# Variants of a nanobody against an integrase SAM-like domain protein

The starting design was a 118-residue nanobody set against a largely helical surface of an integrase SAM-like N-terminal domain-containing protein from Gammaproteobacteria.

Target sequence: MSTAVALDECQPGLSVDLAEAVKHQHLSARTIHTYQHWITQYLAYYDLRSPRYLSESNVKEFLRYLVKNMSLSRARLNQAREALLFLYEKVLKKPLKRTEIVPKDS

Starting nanobody: EVQLVESGGGLVQPGGSLRLSCAASGFIIGLRAMSWVRQAPGKGLEWIGRINIFGTTDYNPSLQSLVTISRDNSKNTLYLQMNSLRAEDTATYYCARNKGHTYLMLYWGQGTTVTVSS

Predicted starting complex, target first:
């Protein structure tokens, strides 16, 4: 089963919206794959609910879950964060406030 | 329609090993947390373990050394490997789909029966 099927289960047309956003941003194939992975995992974490019902608090919870339960490298966590910002800013056109959802490398 | 079909049960001798399968349809197994549960004759349900959407597993501490949960996303199938089986492992084994990242189990298979007997 493809990523497109999972995305469209969440919200009809989401796979097309993602494809259009990717095309307009001239992303590399590697970045596209990474973003698709993290976007799909985020939505799967919320039981494939439509992202229109999800917000900054849901993104923050998902990222915190990854830190607590996945032992991700800083680089992998940043990839997840950037993928979710892309989802909201470029795919959903509903930008998130970056302040509390963006882990800082100190 | 969500369906889960367990298979691979049967008669096995003490000390033996067995791998159970759970074929999923109506959803993508790799995008859901999944559990194995068993019920010995005349007893209640006993949770065996769970695999989350990231492939991370966690187990009932009393069974942790005896079982391994895995999945094959290309076959949409969940597995339970059981080793060093004993008579008390005789039970009906169920796979179940969890609600989100929780341990609540919403969809269940029909079960497959394992009998450990000499």
């Amino acid at each position: 089963m493809s990523t497109a099927v999972a995305l469209d289960e969440c919200q009809p047309g989401l796979s097309v919206d993602l494809a259009e956003a990717v095309k307009h941003q001239h992303l590399s194939a590697r970045t596209i794959h990474t973003y698709q992975h993290w976007i799909t995992q985020y939505l799967a974490y919320y039981d494939l609910r439509s992202p229109r019902y999800l917000s900054e608090s849901n993104v923050k919870e998902f990222l915190r879950y990854l830190v607590k339960n996945m032992s991700l490298s800083r680089a992998r966590l940043n990839q997840a964060r950037e993928a979710l910002l892309f989802l909201y800013e470029k795919v959903l056109k509903k930008p998130l406030k970056r302040t509390e959802i963006v882990p800082k490398d100190s | 329609e969500v369906q889960l079909v367990e298979s691979g049960g049967g008669l096995v001798q003490p000390g033996g090993s067995l791998r159970l399968s759970c074929a999923a349809s109506g959803f993508i197994i790799g995008l859901r947390a999944m559990s194995w549960v068993r019920q010995a004759p005349g007893k209640g349900l006993e949770w065996i373990g769970r695999i989350n959407i990231f492939g991370t597993t966690d187990y009932n501490p009393s069974l942790q050394s005896l079982v391994t949960i895995s999945r094959d996303n290309s076959k949409n199938t969940l597995y339970l490997q059981m080793n060093s089986l004993r008579a008390e492992d005789t039970a009906t084994y169920y796979c179940a789909r969890n609600k989100g990242h929780t341990y609540l189990m919403l969809y269940w298979g029909q079960g497959t029966t394992v009998t450990v007997s000499s």

All structures and effects on binding described here were computed rather than measured. Numbering is sequential along each chain and follows no antibody scheme.

In the binder's CDR1 loop, I28 rested on target M1 and L31 on T40 and A44, while R32 paired with the target's acidic E9 and D47. In CDR2, N52 hydrogen-bonded to target Y65, and I53 and F54 covered a mostly hydrophobic patch formed by Q41, A44, Y45, F62, Y65, L66 and M70. In CDR3, G100 and H101 hydrogen-bonded to target D47 and Y45, respectively. Each trial was compared with the parent, meaning the best design up to that point.

## Trial 1: I to E at position 53

Binder I53 lay against target Q41, A44 and Y45. With glutamate in its place, predicted binding was weaker, and the variant could not be placed reliably. Burying a charge on this uncharged patch was probably costly.

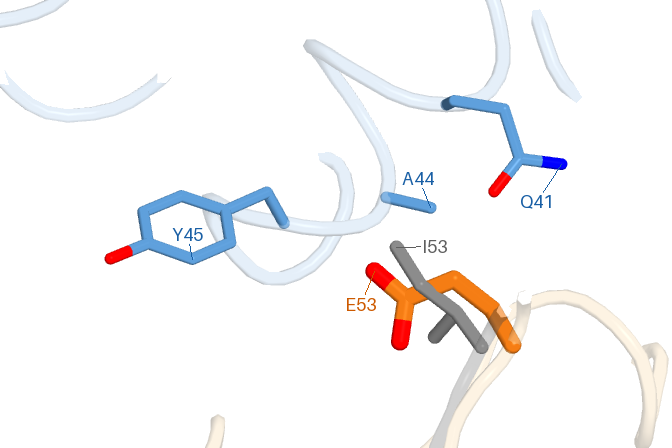
I to E at position 53, overlaid on the parent's pose, with the old side chain gray, the new one orange and target Q41, A44 and Y45 blue. Each close-up shows one of several predicted models, with close polar atoms joined by dashes; a bond that most other predictions lack is treated as absent in the text.

## Trial 2: L to V at position 31

Binder L31 touched T40 and A44 on a target helix. Shortening it to valine was predicted to boost binding, and the variant became the parent. V31 only grazed target A6, T40, A44 and L48, but binder H101 gained a backbone-to-backbone hydrogen bond with Y45. The smaller side chain may have let the other loops settle more favorably.

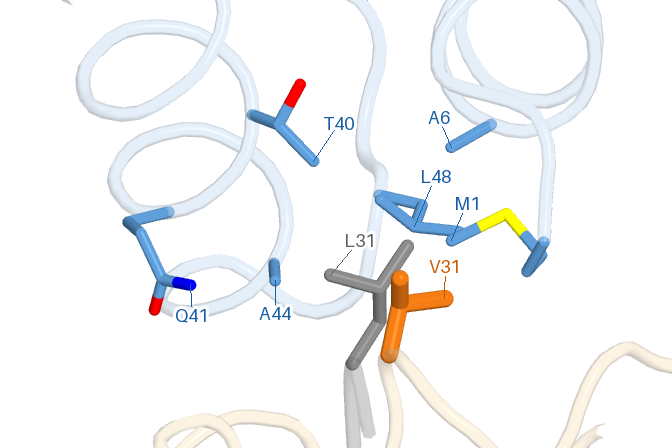
L to V at position 31, with target A6, T40, A44 and L48.

## Trial 3: G to Y at position 100

Binder G100 bonded to target D47 through its backbone. Tyrosine here was predicted to destabilize the complex severely, and no dependable pose emerged. The ring probably lacked room, or the loop needed a conformation that glycine adopts most easily.

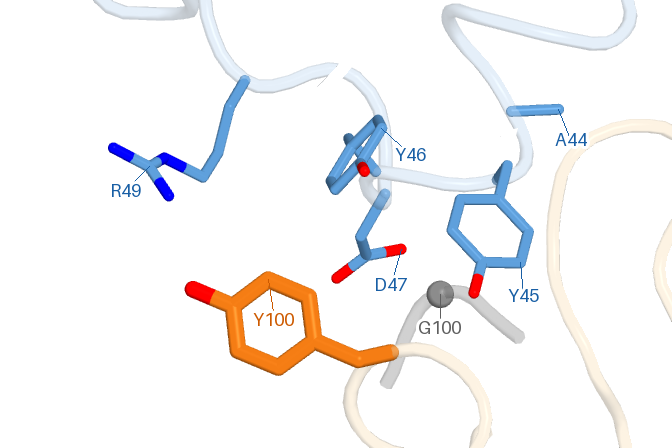
G to Y at position 100, near target Y45, Y46 and D47.

## Trial 4: R to K at position 32

Binder R32 formed salt bridges with target E9 and D47, hydrogen-bonded to the D47 backbone and leaned on L48. With lysine, predicted binding was much weaker and the binder's placement uncertain. Lysine kept the charge, but its amine probably could not span the partners reached by arginine's broad guanidinium group.

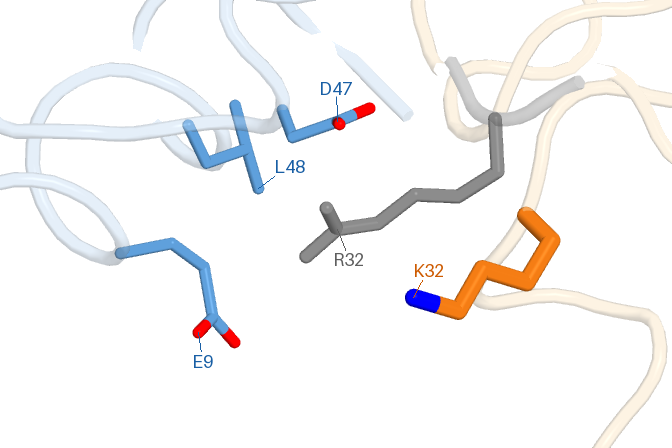
R to K at position 32, with target E9, D47 and L48.

## Trial 5: G to V at position 100

Valine replaced the CDR3 glycine whose backbone bonded to target D47. The edit was predicted to diminish binding. V100 pressed against D47 without that hydrogen bond, and binder H101 lost its backbone bond to Y45. Binder V31 gained packing on target A44, apparently too little to repay the lost bonds.

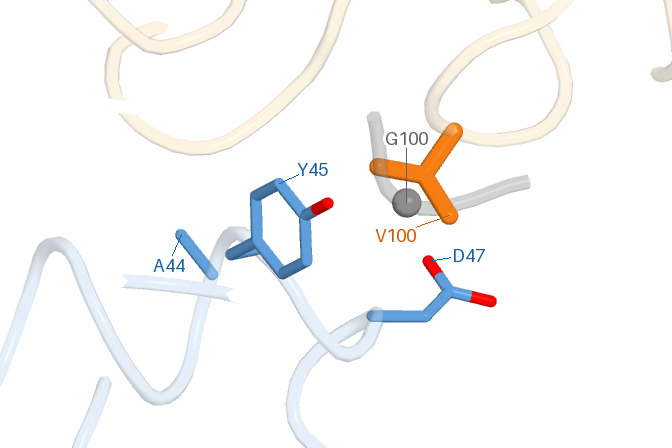
G to V at position 100, beside target A44, Y45 and D47.

## Trial 6: I to S at position 28

In the parent, binder I28 rested on V5 in the target's first helix. Serine was predicted to be very harmful and left the docking unresolved. A small, polar side chain presumably could not supply the hydrophobic cover that isoleucine gave V5.

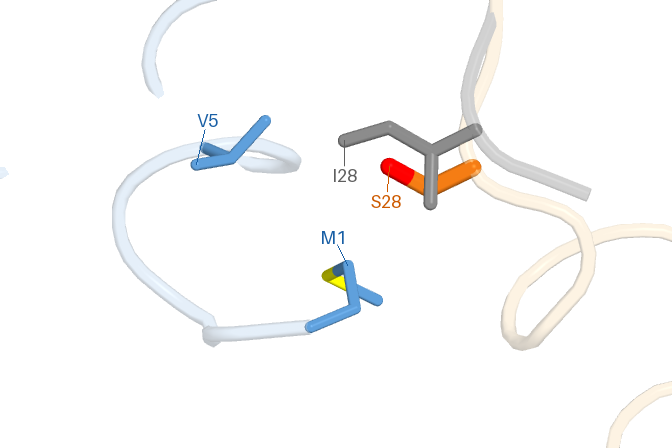
I to S at position 28, with target M1 and V5.

## Trial 7: R to Y at position 32

Tyrosine took the place of the CDR1 arginine that engaged target E9, D47 and L48. Predicted binding was far weaker, with no trustworthy arrangement of the complex. A neutral ring cannot form salt bridges, which likely left the acidic pair without a partner.

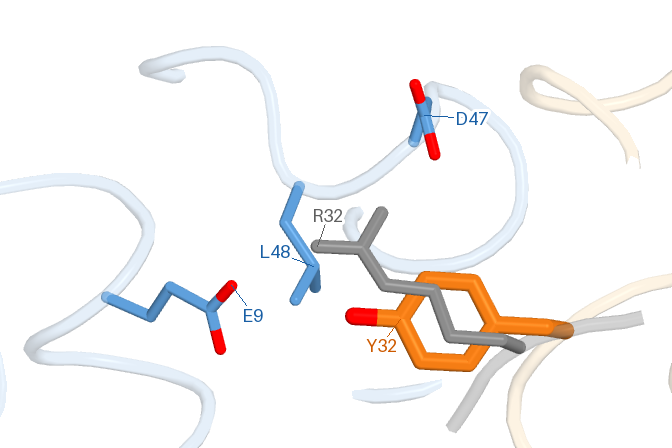
R to Y at position 32, near target E9, D47 and L48.

## Trial 8: G to E at position 30

Binder G30, in CDR1, had no consistent contact with the target. Glutamate was predicted to stabilize the complex and was carried forward alongside V31. E30 made no lasting contact either, although its neighbor V31 now sat against target A6. An effect on loop shape was possible, but the contacts did not establish the cause.

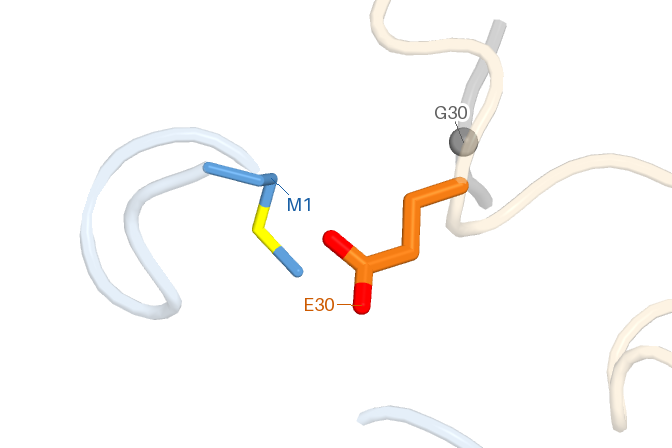
G to E at position 30, with target M1.

## Trial 9: R to K at position 32

In the parent carrying E30, binder R32 still bridged target E9 and D47 and touched L48. Lysine was again predicted to diminish binding sharply, and no reliable pose was found. The repeat suggested that arginine's shape and hydrogen bonding mattered beyond its charge.

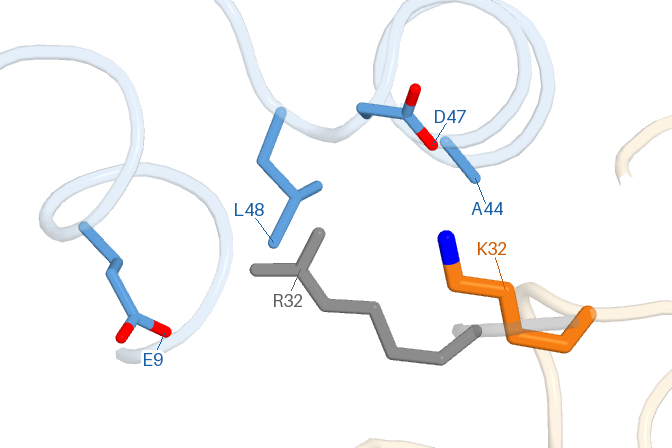
R to K at position 32, with target E9, A44, D47 and L48.

## Trial 10: H to N at position 101

Binder H101 lay against target Y45, held by the backbone-to-backbone link and further hydrogen bonding. With asparagine, predicted binding was stronger, and this edit joined V31 and E30 in the parent. N101 kept the packing and backbone link but traded the other bond to Y45 for one to target Y65. Binder I53 also gained packing on Q41, and F54 on Y45. The compact amide may have fitted between the tyrosines better, allowing CDR2 to sit more snugly.

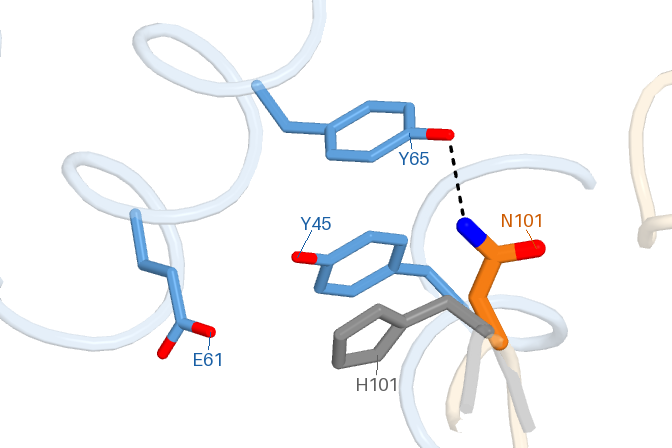
H to N at position 101, with target Y45, E61 and Y65.

## Trial 11: E to L at position 30

Binder E30 had no steady partner on the target. Changing it to leucine was predicted to be harmful. L30 merely brushed target M1, while binder V31, I53 and F54 lost their packing on A6, Q41 and Y45, respectively. These losses suggested that position 30 acted indirectly, through the seating of the loops.

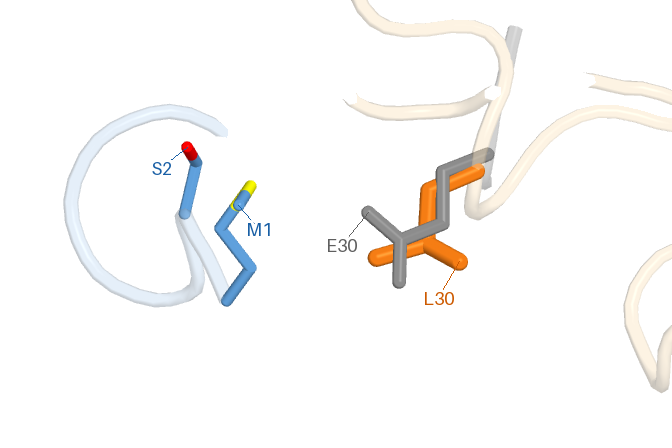
E to L at position 30, near target M1 and S2.

## Trial 12: G to V at position 100

Binder G100, now next to N101, still bonded to target D47. Valine in this parent was predicted to destabilize the complex greatly and, unlike in trial 5, gave no credible pose. The altered interface may have been less able to accommodate a branched side chain.

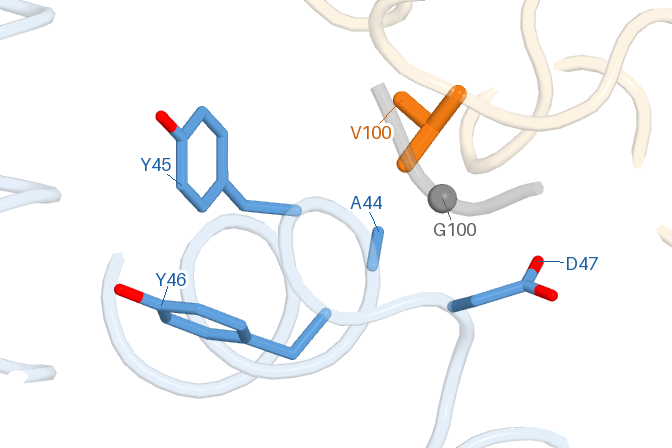
G to V at position 100, with target A44, Y45, Y46 and D47.

## Trial 13: G to S at position 100

Serine added a small polar side chain where the binder's glycine backbone met target D47. Predicted binding became much weaker, and the binding geometry was uncertain. Since even serine was poorly tolerated, the position probably required glycine's backbone freedom or its lack of a side chain.

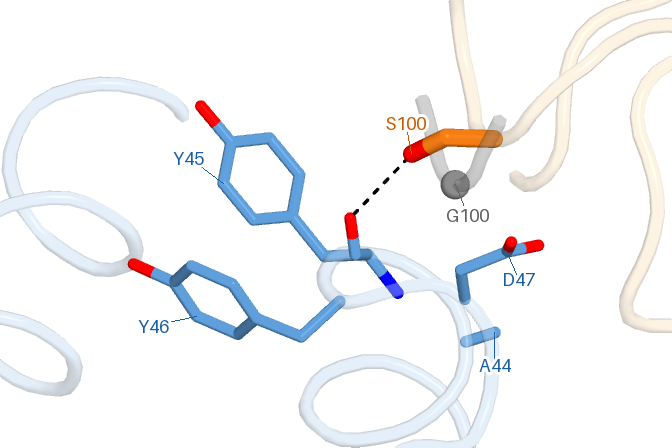
G to S at position 100, beside target A44, Y45, Y46 and D47.

## Trial 14: N to V at position 101

Binder N101 linked target Y45 and Y65. Valine was predicted to be highly harmful, and the complex had no well-defined pose. Its nonpolar side chain could not hydrogen-bond to Y65, and its branching may have disturbed the backbone link to Y45.

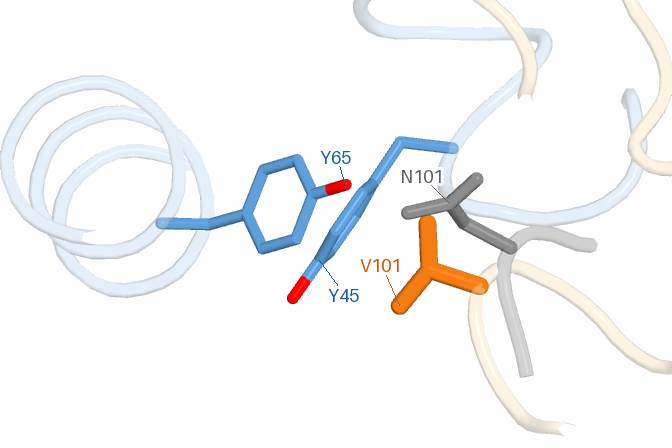
N to V at position 101, with target Y45 and Y65.

## Trial 15: I to L at position 53

Binder I53 fitted against target Q41, A44 and Y45. Its isomer leucine was predicted to diminish binding greatly. L53 still reached Q41 and A44, but both it and binder F54 lost their packing on Y45. Together with trial 1, this implied that the site needed isoleucine's shape as well as its hydrophobicity.

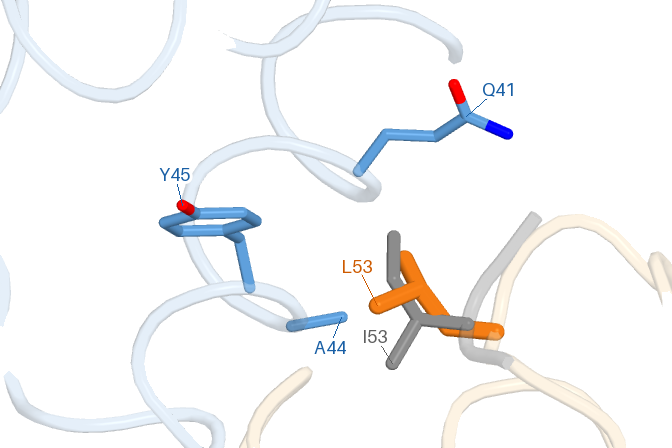
I to L at position 53, with target Q41, A44 and Y45.

## Trial 16: N to Y at position 101

Tyrosine replaced the CDR3 asparagine that bonded to target Y45 and Y65. Predicted binding was far weaker, and the binder could not be positioned with confidence. Tyrosine can form hydrogen bonds, but it was probably too long for a site that had accommodated histidine and asparagine.

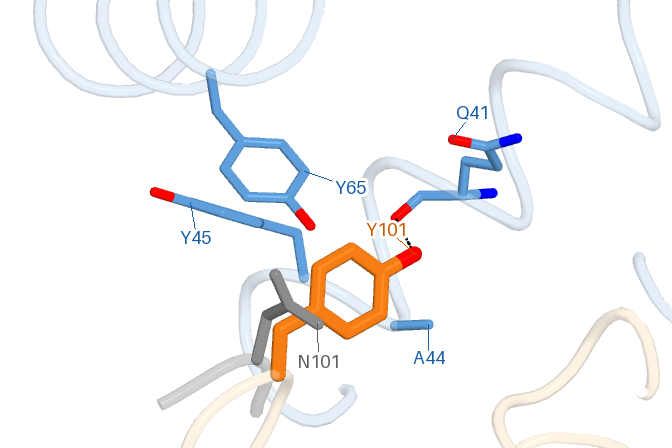
N to Y at position 101, near target Q41, A44, Y45 and Y65.

## What the target wanted from a binder

The best design came from trial 10 and combined G to E at position 30, L to V at position 31 and H to N at position 101. Its predicted binding was much stronger than that of the starting design, although confidence in the modelled interface was moderate.

Final nanobody: EVQLVESGGGLVQPGGSLRLSCAASGFIIEVRAMSWVRQAPGKGLEWIGRINIFGTTDYNPSLQSLVTISRDNSKNTLYLQMNSLRAEDTATYYCARNKGNTYLMLYWGQGTTVTVSS

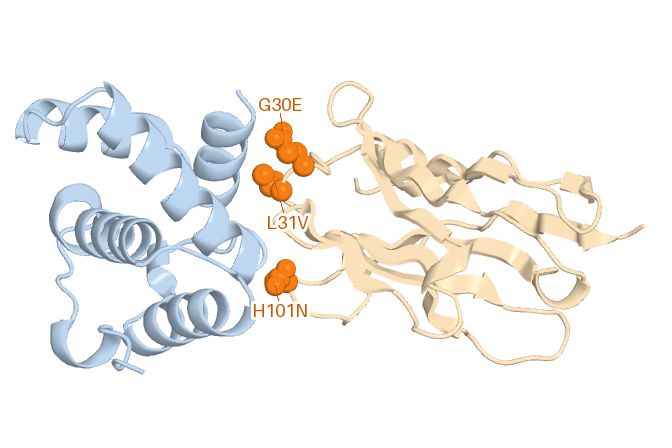
The whole final complex, with the target pale blue, the binder pale orange and side chains that differ from the start as orange spheres.

In CDR1, the predictions favored arginine at position 32 to bridge target E9 and D47, hydrophobic isoleucine at 28 against V5, and compact valine at 31 against A6. They preferred glutamate to glycine or leucine at 30, apparently for indirect reasons. In CDR2, they favored isoleucine at 53 on target Q41, A44 and Y45, while binder F54, never varied, covered the adjoining hydrophobic patch. In CDR3, where the unedited K99 rested on target D47, they favored glycine at 100 for the backbone bond to D47 and a small amide at 101 to link Y45 and Y65.

The predictions argued against adding a side chain at 100, placing valine or tyrosine at 101, or making 28 or 53 polar. They also disfavored the seemingly conservative lysine at 32 and leucine at 53, where matching charge or hydrophobicity appeared insufficient without matching shape.